# Substitutions in a minibinder against a DUF1844 domain-containing protein

The site on this DUF1844 domain-containing protein from Actinomycetota posed a problem of mixed chemistry. Its largely helical surface placed aromatic and aliphatic side chains among glutamates and amides, so a binder had to cover nonpolar surface while leaving nearby polar groups either solvated or paired.

Target sequence: MSNTPDPENSRTNKTNEAGQEKLAELDRLRNEILSSSPEIVIANHCFGLFELAAIYLSDSPPRLRDATLAIDALAGLAGSIKGRLGEYELEILDGISQLRLAFVQMSTLSTETAKTD

Starting minibinder, 73 residues: MARYLEKLKEAAERLVREGGLDEEEADEAILEAVEEVADQIEEELEEEGRRLSPREVRRMYFILKFFYRHGRR

Predicted complex (target, then binder):
């Protein structure tokens, strides 16, 4: 018979604690969202679409079709709520412009690379 | 969280001006810059008891790297 603590009890207690910690974390996240203005929360989603587009453009080779979808989604979202994001609006619109410029640059390089040997 | 993209763009512009970084060195500098911007934002959030999530910090890396590689000057 084992003289050591039962490992199965240890794992069971650890699982219960992890589950309770997860639920507490989810509640903190919920409260953090509700404590923010909707403009901030929605701007954060826009930053996520910016990130997605940036990731697609950064691949080797760039995922230009996927990047176009992300850029168009961001632009469509920003356009549908025009005038409603306050100080974030100009920042997001400028970001869309920079994504589009990067897309054109990457599209040109892709064409040049395909033409060379 | 005011000027989120602007802070990341400005950090990237500083790295471009310094120049002379290969790809590995640039990634390391970008990570350091992300940490600096994250600290700046968290100081602004401190009175509210809020912190950046790990996902939000990882997002900053990809955005800052985008501005570093593709940002208009």
């Amino acid at each position: 018979m084992s003289n050591t603590p039962d490992p199965e009890n240890s794992r069971t207690n650890k699982t219960n604690e992890a589950g309770q910690e997860k639920l507490a974390e989810l509640d903190r996240l919920r409260n953090e969202i509700l404590s923010s203005s909707p403009e901030i929360v929605i701007a954060n989603h826009c930053f996520g679409l910016f990130e997605l587009a940036a990731i697609y453009l950064s691949d080797s080779p760039p995922r230009l079709r996927d990047a176009t979808l992300a850029i168009d989604a961001l632009a469509g979202l920003a356009g549908s709520i025009k005038g409603r994001l306050g100080e974030y609006e100009l920042e997001i619109l400028d970001g869309i412009s920079q994504l589009r410029l990067a897309f054109v640059q990457m599209s040109t390089l892709s064409t040049e690379t395909a033409k060379t040997d | 969280m005011a000027r989120y993209l602007e802070k990341l763009k400005e950090a990237a512009e500083r790295l471009v001006r310094e120049g002379g970084l290969d790809e590995e060195e640039a990634d390391e500098a970008i990570l350091e810059a992300v940490e600096e911007v994250a600290d700046q934002i968290e100081e602004e959030l401190e009175e509210e008891g809020r912190r950046l999530s790990p996902r939000e910090v990882r997002r900053m890396y990809f955005i800052l790297k985008f501005f570093y590689r593709h940002g208009r000057r």

Every structure and effect on binding described here was computed, and none was measured. Each candidate carried substitutions in the binder and was compared with the template, the best design up to that point.

## Phe66Leu and Phe67Arg

In the binder's third helix, Phe66 lay against target Phe50, Ala54, Gln98, Leu99 and Ala102, and Phe67 against target Phe50 and Gln98. Replacing them with leucine and arginine was predicted to weaken binding greatly. No reliable pose emerged. Removing both rings and bringing a charge to a nonpolar patch could each have contributed.

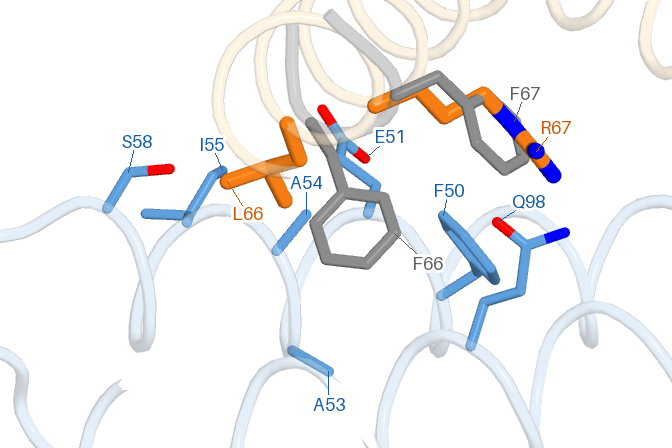
Phe66Leu and Phe67Arg laid onto the template's pose, with old side chains gray, new ones orange and target residues, including Phe50, Ala54 and Gln98, blue. In every panel, a dashed line is a polar contact in that particular model; the text follows the consensus of the predictions, so the two can differ.

## Glu56Gly

Binder Glu56, in the third helix, only grazed target Asn44. With glycine there, predicted binding was essentially unchanged, and the template was kept. Glycine made no persistent contact, although binder Arg58 gained a salt bridge to target Glu51. The glutamate apparently contributed little in this design.

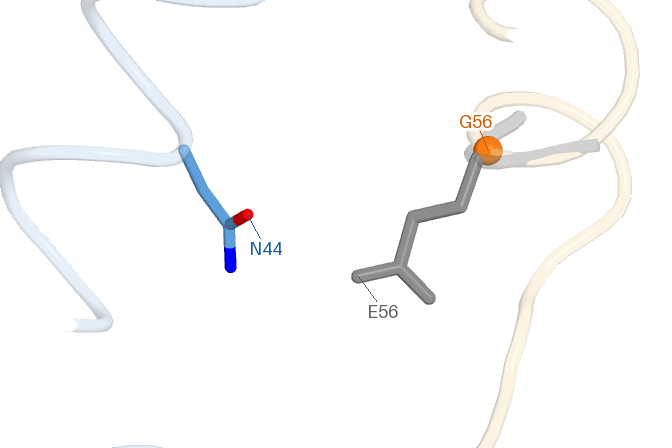
Glu56Gly beside target Asn44.

## Ala2Lys

Lysine replaced Ala2 in the binder's N-terminal loop, where alanine had brushed target Glu87 and Tyr88. This candidate was predicted to bind better and became the template. Lys2 rested against target Glu87, and binder Arg59 gained a hydrogen bond to target Asn44. A long, positive side chain plausibly suited this acidic edge, though no salt bridge appeared there.

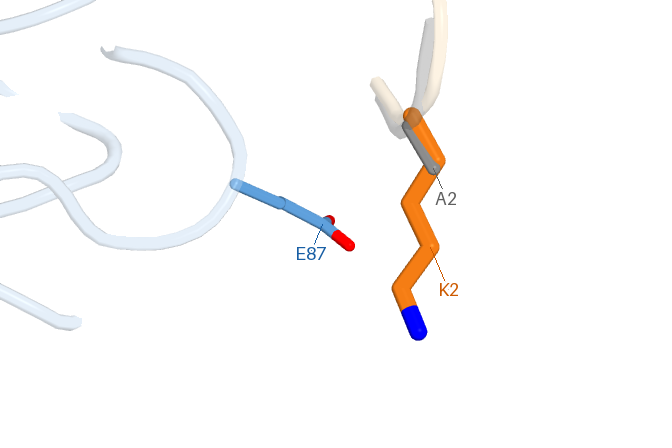
Ala2Lys beside target Glu87.

## Tyr4Lys and Arg50Ala

Tyr4, in the binder's first helix, touched target Phe47 and made a backbone hydrogen bond with target Glu91. Binder Arg50, in a loop, formed a salt bridge with target Glu32. Substituting lysine and alanine was computed to be strongly unfavorable, and the binder could not be placed with confidence. Loss of the aromatic contact, the ion pair or both may have been responsible.

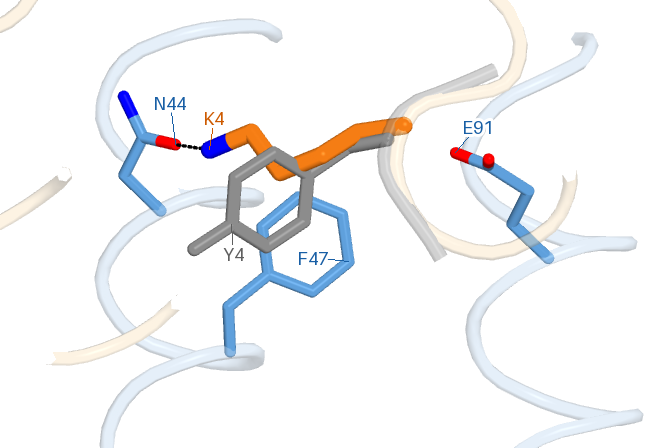
Tyr4Lys with target Asn44, Phe47 and Glu91.

## Arg69Lys and His70Met

Toward the end of the binder's third helix, Arg69 had no lasting partner, while His70 lay on target Ala102 and Met106. The predicted effect of lysine and methionine at these positions was positive, and both were carried forward.

Lys69 hydrogen-bonded to the backbone of target Ser58. Met70 kept the histidine's partners, and its flexible, nonpolar chain may have fitted them better. Elsewhere, binder Met1 gained a backbone hydrogen bond with target Tyr88, binder Lys9 bonded to target Gln98, and binder Phe66 exchanged target Gln98 for Leu57. Links from binder Glu6 and Arg50 to target Glu91 and Glu32, respectively, were lost. Neither substitution could be credited alone.

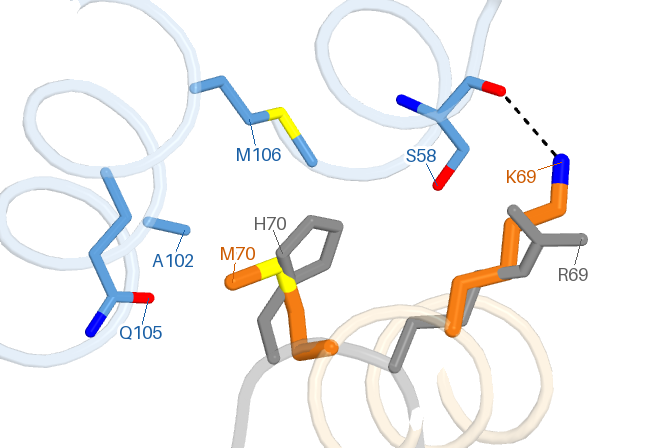
Arg69Lys and His70Met with target Ser58, Ala102, Gln105 and Met106.

## Leu5Phe and Glu56Thr

Binder Leu5, in the first helix, sat among target Phe47, Phe50 and Glu91, and binder Glu56 now hydrogen-bonded to target Asn44. The candidate with phenylalanine and threonine was predicted to bind far worse and had no dependable pose. The ring may have crowded the leucine's niche, or the β-branched threonine may have disturbed its helix.

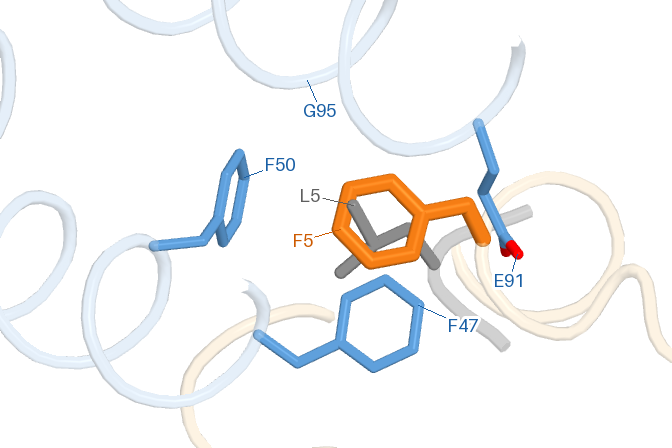
Leu5Phe among target Phe47, Phe50, Glu91 and Gly95.

## Ile63Met and Phe67Tyr

On the binder's third helix, Ile63 contacted target Phe50 and Glu51, and Phe67 met the same target ring. Changing them to methionine and tyrosine had a large negative predicted effect. Met63 retained only target Phe50, while Tyr67 lay against target Gln98 instead. Binder Arg58 paired with target Glu51, but binder Lys9 lost its bond to target Gln98 and binder Met1 lost target Phe47 and Tyr88. These conservative changes seemed to unsettle packing well beyond their own positions.

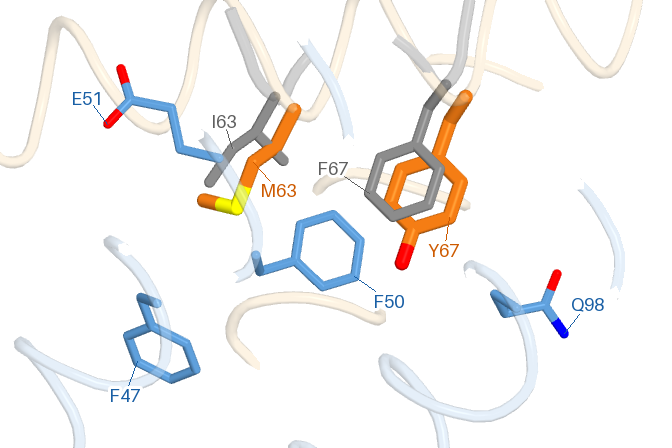
Ile63Met and Phe67Tyr with target Phe47, Phe50, Glu51 and Gln98.

## Arg59Leu and Phe66Ile

Binder Arg59, in the third helix, hydrogen-bonded to target Asn44, ran along Phe47 and Gly48, and formed a salt bridge with Glu51. Binder Phe66 occupied a pocket lined by target Phe50, Ala54, Leu57, Leu99 and Ala102. Leucine and isoleucine in their places were predicted to weaken binding severely, leaving no trustworthy pose. Leucine could not reproduce the arginine's polar bonds, and isoleucine probably filled the pocket poorly.

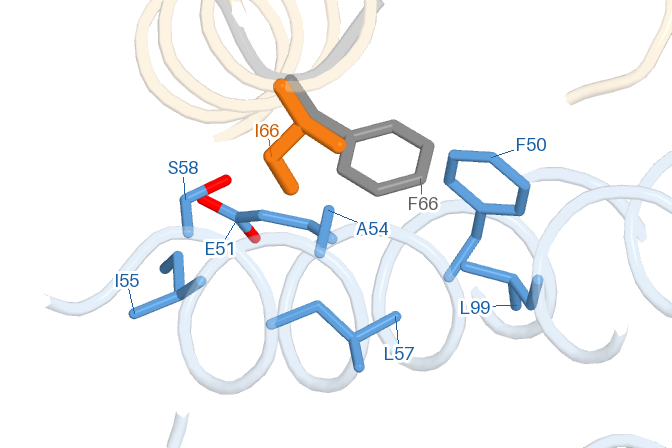
Phe66Ile laid onto the template's pose, near target Phe50, Ala54, Leu57 and Leu99.

## Met1Ile and Phe66Tyr

Isoleucine replaced binder Met1, which touched target Phe47 and bonded through the backbone with Tyr88, and tyrosine replaced binder Phe66 in its pocket. The pair was computed to be highly unfavorable. Ile1 merely skimmed target Tyr88, and Tyr66 stayed in the pocket but lost target Ala102. Binder Glu6 regained its bond with target Glu91, while binder Arg73 left target Gln105. Burying a hydroxyl may have been costly, as may loosening the N-terminus.

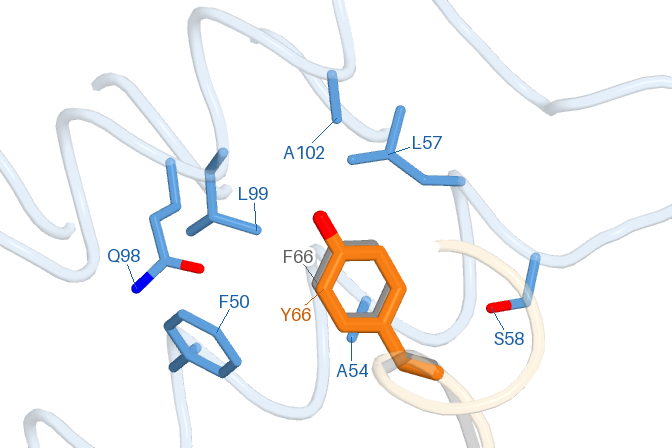
Phe66Tyr among target Phe50, Ala54, Leu57, Leu99 and Ala102.

## Met1Asn and Phe66Trp

Here binder Met1, beside target Phe47 and Tyr88, became asparagine, and the pocket residue Phe66 became tryptophan. The candidate was predicted to bind much worse, with no well-defined placement. An indole may have been too bulky for the pocket, although the polar substitution at the N-terminus confounded that reading.

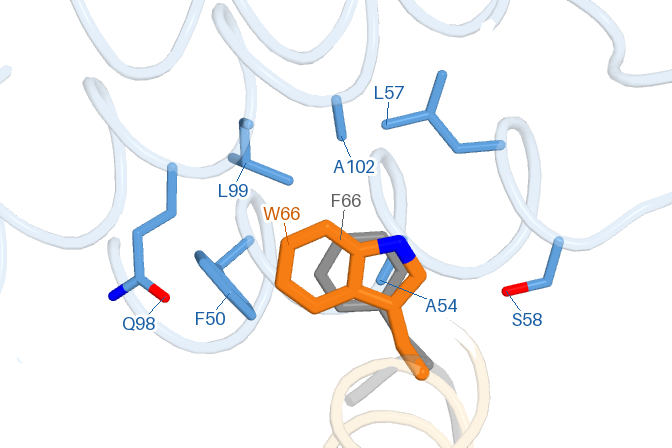
Phe66Trp with target Phe50, Ala54, Leu57, Leu99 and Ala102.

## Phe66Thr

Binder Phe66 alone was changed, putting threonine where the ring had reached from target Phe50 to Ala102. The predicted effect was strongly negative, and no convincing complex formed. This tied a large loss to position 66 itself, most likely because a small, partly polar residue could not match the pocket's shape and nonpolar lining.

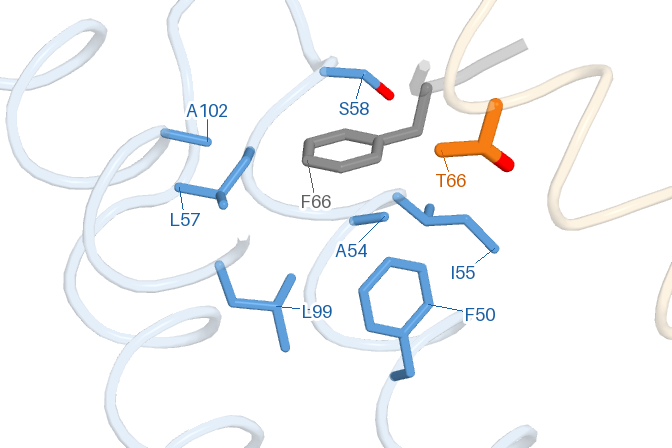
Phe66Thr near target Phe50, Ala54, Leu57, Leu99 and Ala102.

## Arg59Val and Phe66Thr

The same threonine in the pocket was combined with valine at binder Arg59, the partner of target Asn44 and Glu51. Together they were predicted to weaken binding drastically, and the pose was uncertain. Since Phe66Thr had already caused a large loss unaided, the result said little about valine.

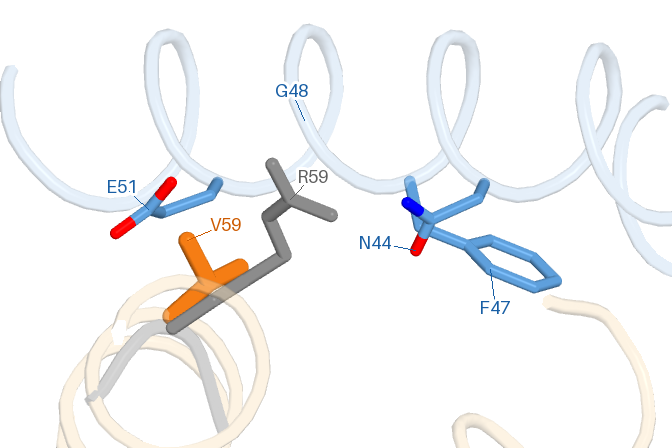
Arg59Val laid onto the template's pose, with target Asn44, Phe47, Gly48 and Glu51.

## Ile63Glu

Glutamate took the place of binder Ile63, which lay against target Phe50 and Glu51. This single substitution was computed to be very unfavorable and gave no reliable pose. It probably removed close-fitting nonpolar packing and set a carboxylate next to the like charge of target Glu51.

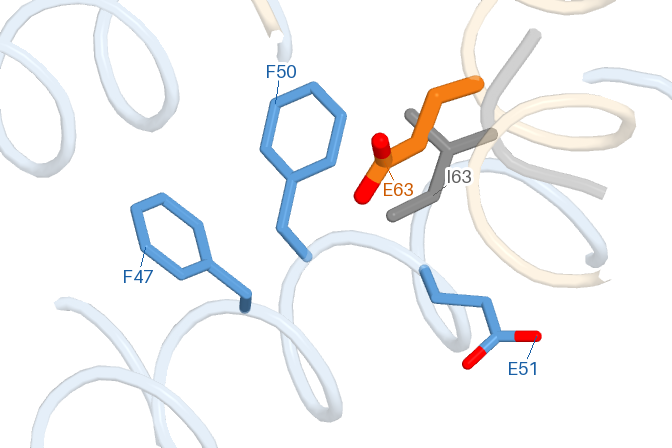
Ile63Glu beside target Phe47, Phe50 and Glu51.

## Arg51Tyr and Arg59Leu

Binder Arg51, in a loop, made no consistent contact, whereas binder Arg59 engaged target Asn44, Phe47, Gly48 and Glu51. With tyrosine and leucine there, the candidate was predicted to bind far worse and could not be positioned securely. Loss of the Arg59 network was the likelier cause, but an effect of tyrosine on the loop was not excluded.

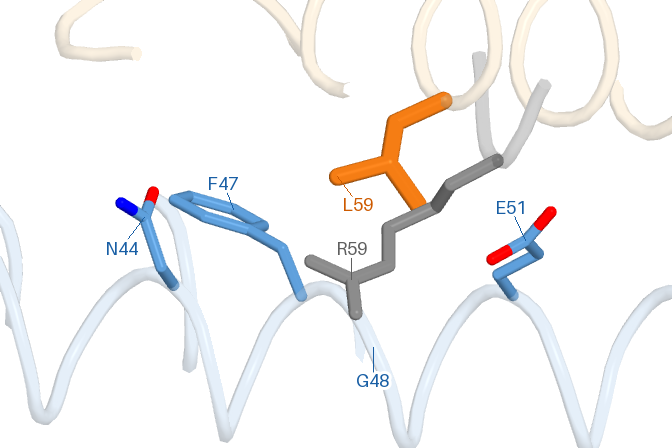
Arg59Leu with target Asn44, Phe47, Gly48 and Glu51.

## Arg3Asn and Lys9His

Binder Arg3, in the N-terminal loop, scarcely reached target Glu91, while Lys9 in the binder's first helix lay along target Gln98 and hydrogen-bonded to it. Asparagine and histidine were predicted to weaken binding. Asn3 remained just as peripheral, and His9 only grazed target Gln98, suggesting that histidine lacked the reach to keep the bond.

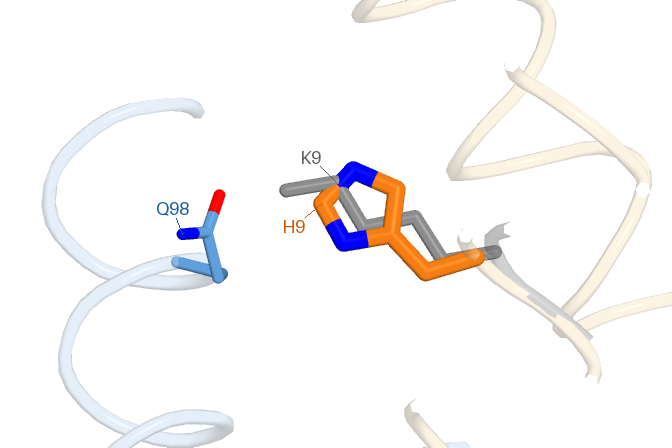
Lys9His beside target Gln98.

## Phe67Gln

Binder Phe67, which rested on target Phe50, was changed to glutamine. The predicted effect was negative. Gln67 hydrogen-bonded to target Gln98, but binder Lys9 lost its hold on that residue and binder Arg73 left target Gln105. The new bond apparently displaced an existing one without making up for the lost aromatic packing.

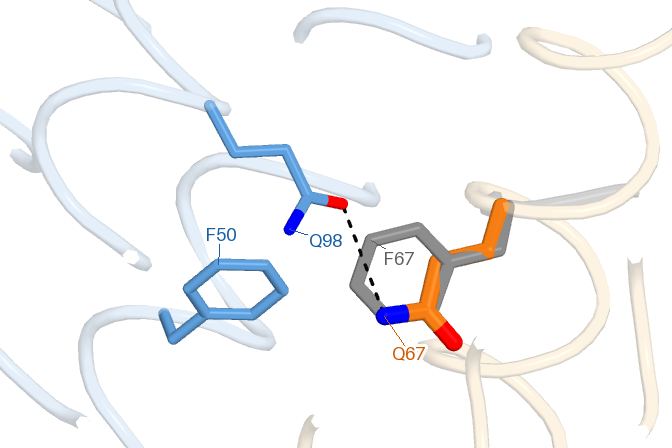
Phe67Gln with target Phe50 and Gln98.

## Arg3Ile and Arg73Leu

An arginine in each terminal loop of the binder became aliphatic: Arg3, marginally touching target Glu91, and Arg73, lying on target Gln105. The combination was computed to be unfavorable.

Ile3 nevertheless met target Phe47, Phe50 and Glu91, Leu73 covered target Gln105, Met106 and Leu109, and binder Lys69 bonded to target Ser60. Meanwhile binder Tyr4 and Leu5 lost target Phe47, and binder Lys9 no longer lay along target Gln98. Isoleucine may have won its contacts at the first helix's expense.

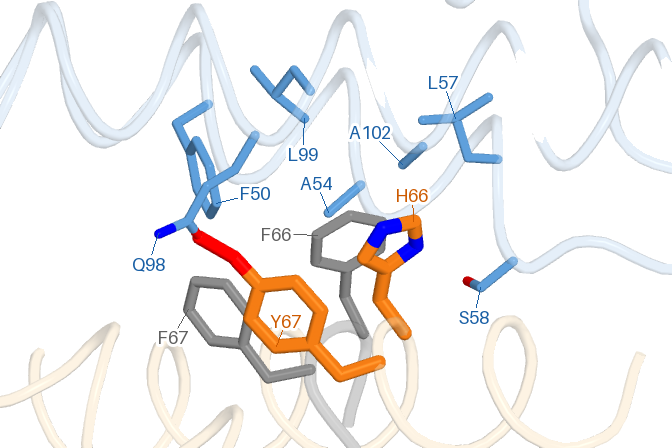
Phe66His and Phe67Tyr, the substitutions described next, with target Phe50, Ala54, Gln98 and Leu99.

## Phe66His and Phe67Tyr

In a candidate made just before the preceding one, binder Phe66 in the pocket became histidine and binder Phe67, on target Phe50, became tyrosine. It was predicted to bind much worse and lacked a credible pose. Both side chains remained aromatic, so added polarity was a plausible cause.

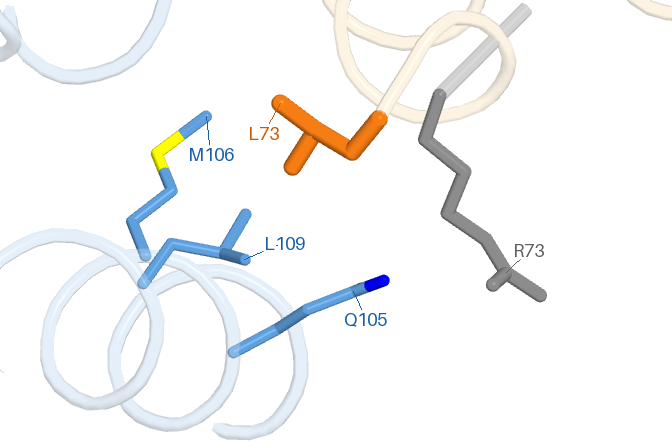
Arg73Leu with target Gln105, Met106 and Leu109.

## Phe62Asn and Arg73Gln

Binder Phe62, in the third helix, lay across target Glu51 and Ile55, and binder Arg73 touched target Gln105. Replacing them with asparagine and glutamine was predicted to strengthen binding, and this candidate became the template. Asn62 kept both neighbors and added a hydrogen bond to target Glu51, which also gained a salt bridge from binder Arg58. Gln73 only brushed target Met106 and Leu109. An amide probably suited the carboxylate better than a phenyl ring had, though the substitutions were not tested separately.

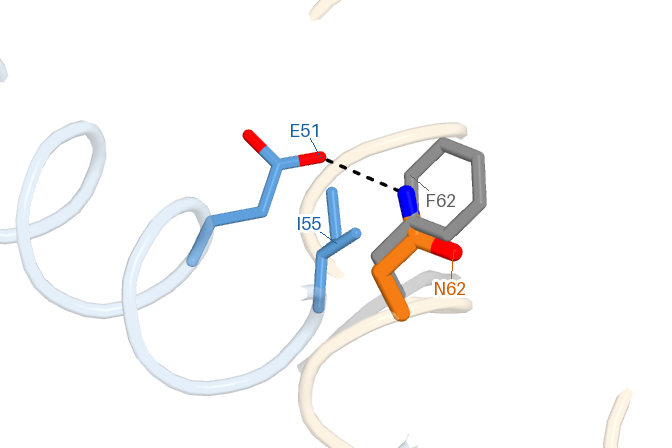
Phe62Asn beside target Glu51 and Ile55.

## The resulting design

The best design overall carried Ala2Lys, Phe62Asn, Arg69Lys, His70Met and Arg73Gln. It was predicted to bind far better than the starting minibinder, with a confidently modelled interface.

Final sequence: MKRYLEKLKEAAERLVREGGLDEEEADEAILEAVEEVADQIEEELEEEGRRLSPREVRRMYNILKFFYKMGRQ

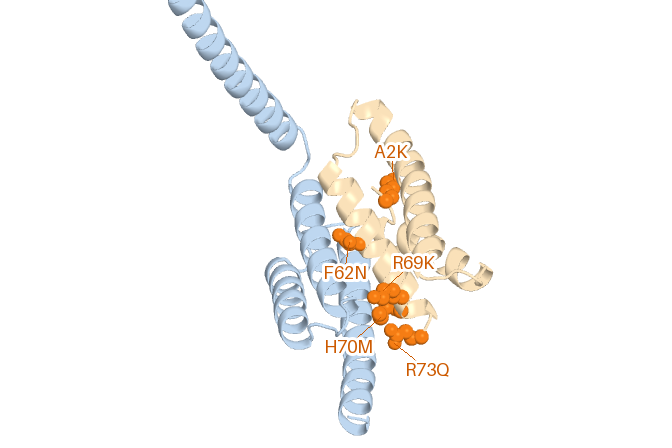
The whole final complex, with the target pale blue, the binder pale orange and side chains that differ from the start shown as orange spheres.

## What the predictions favored at this site

The predictions favored a nonpolar center on the binder's third helix: phenylalanine at 66 in the pocket of target Phe50, Ala54, Leu57, Leu99 and Ala102, with isoleucine at 63 and phenylalanine at 67 against target Phe50. A single polar substitution at each was unfavorable. Every candidate that altered binder Phe66 was predicted to bind far worse, although only threonine was tested alone.

Around that center, they favored hydrogen-bond donors and positive charges. Binder Arg58, Arg59 and Asn62 surrounded target Glu51, and binder Lys2, Lys9 and Lys69 met target Glu87, Gln98 and Ser58, respectively. Nonpolar packing continued on both flanks, with binder Met1, Tyr4 and Leu5 on target Phe47 and binder Met70 on target Ala102 and Met106. Of these outer positions only Lys2 was isolated, so support for the rest came from paired substitutions or modelled contacts.

The predictions argued against resizing the central side chains or making them polar, placing an acid beside target Glu51, trading binder Arg59 for an aliphatic residue, and adding peripheral contacts that displaced established ones.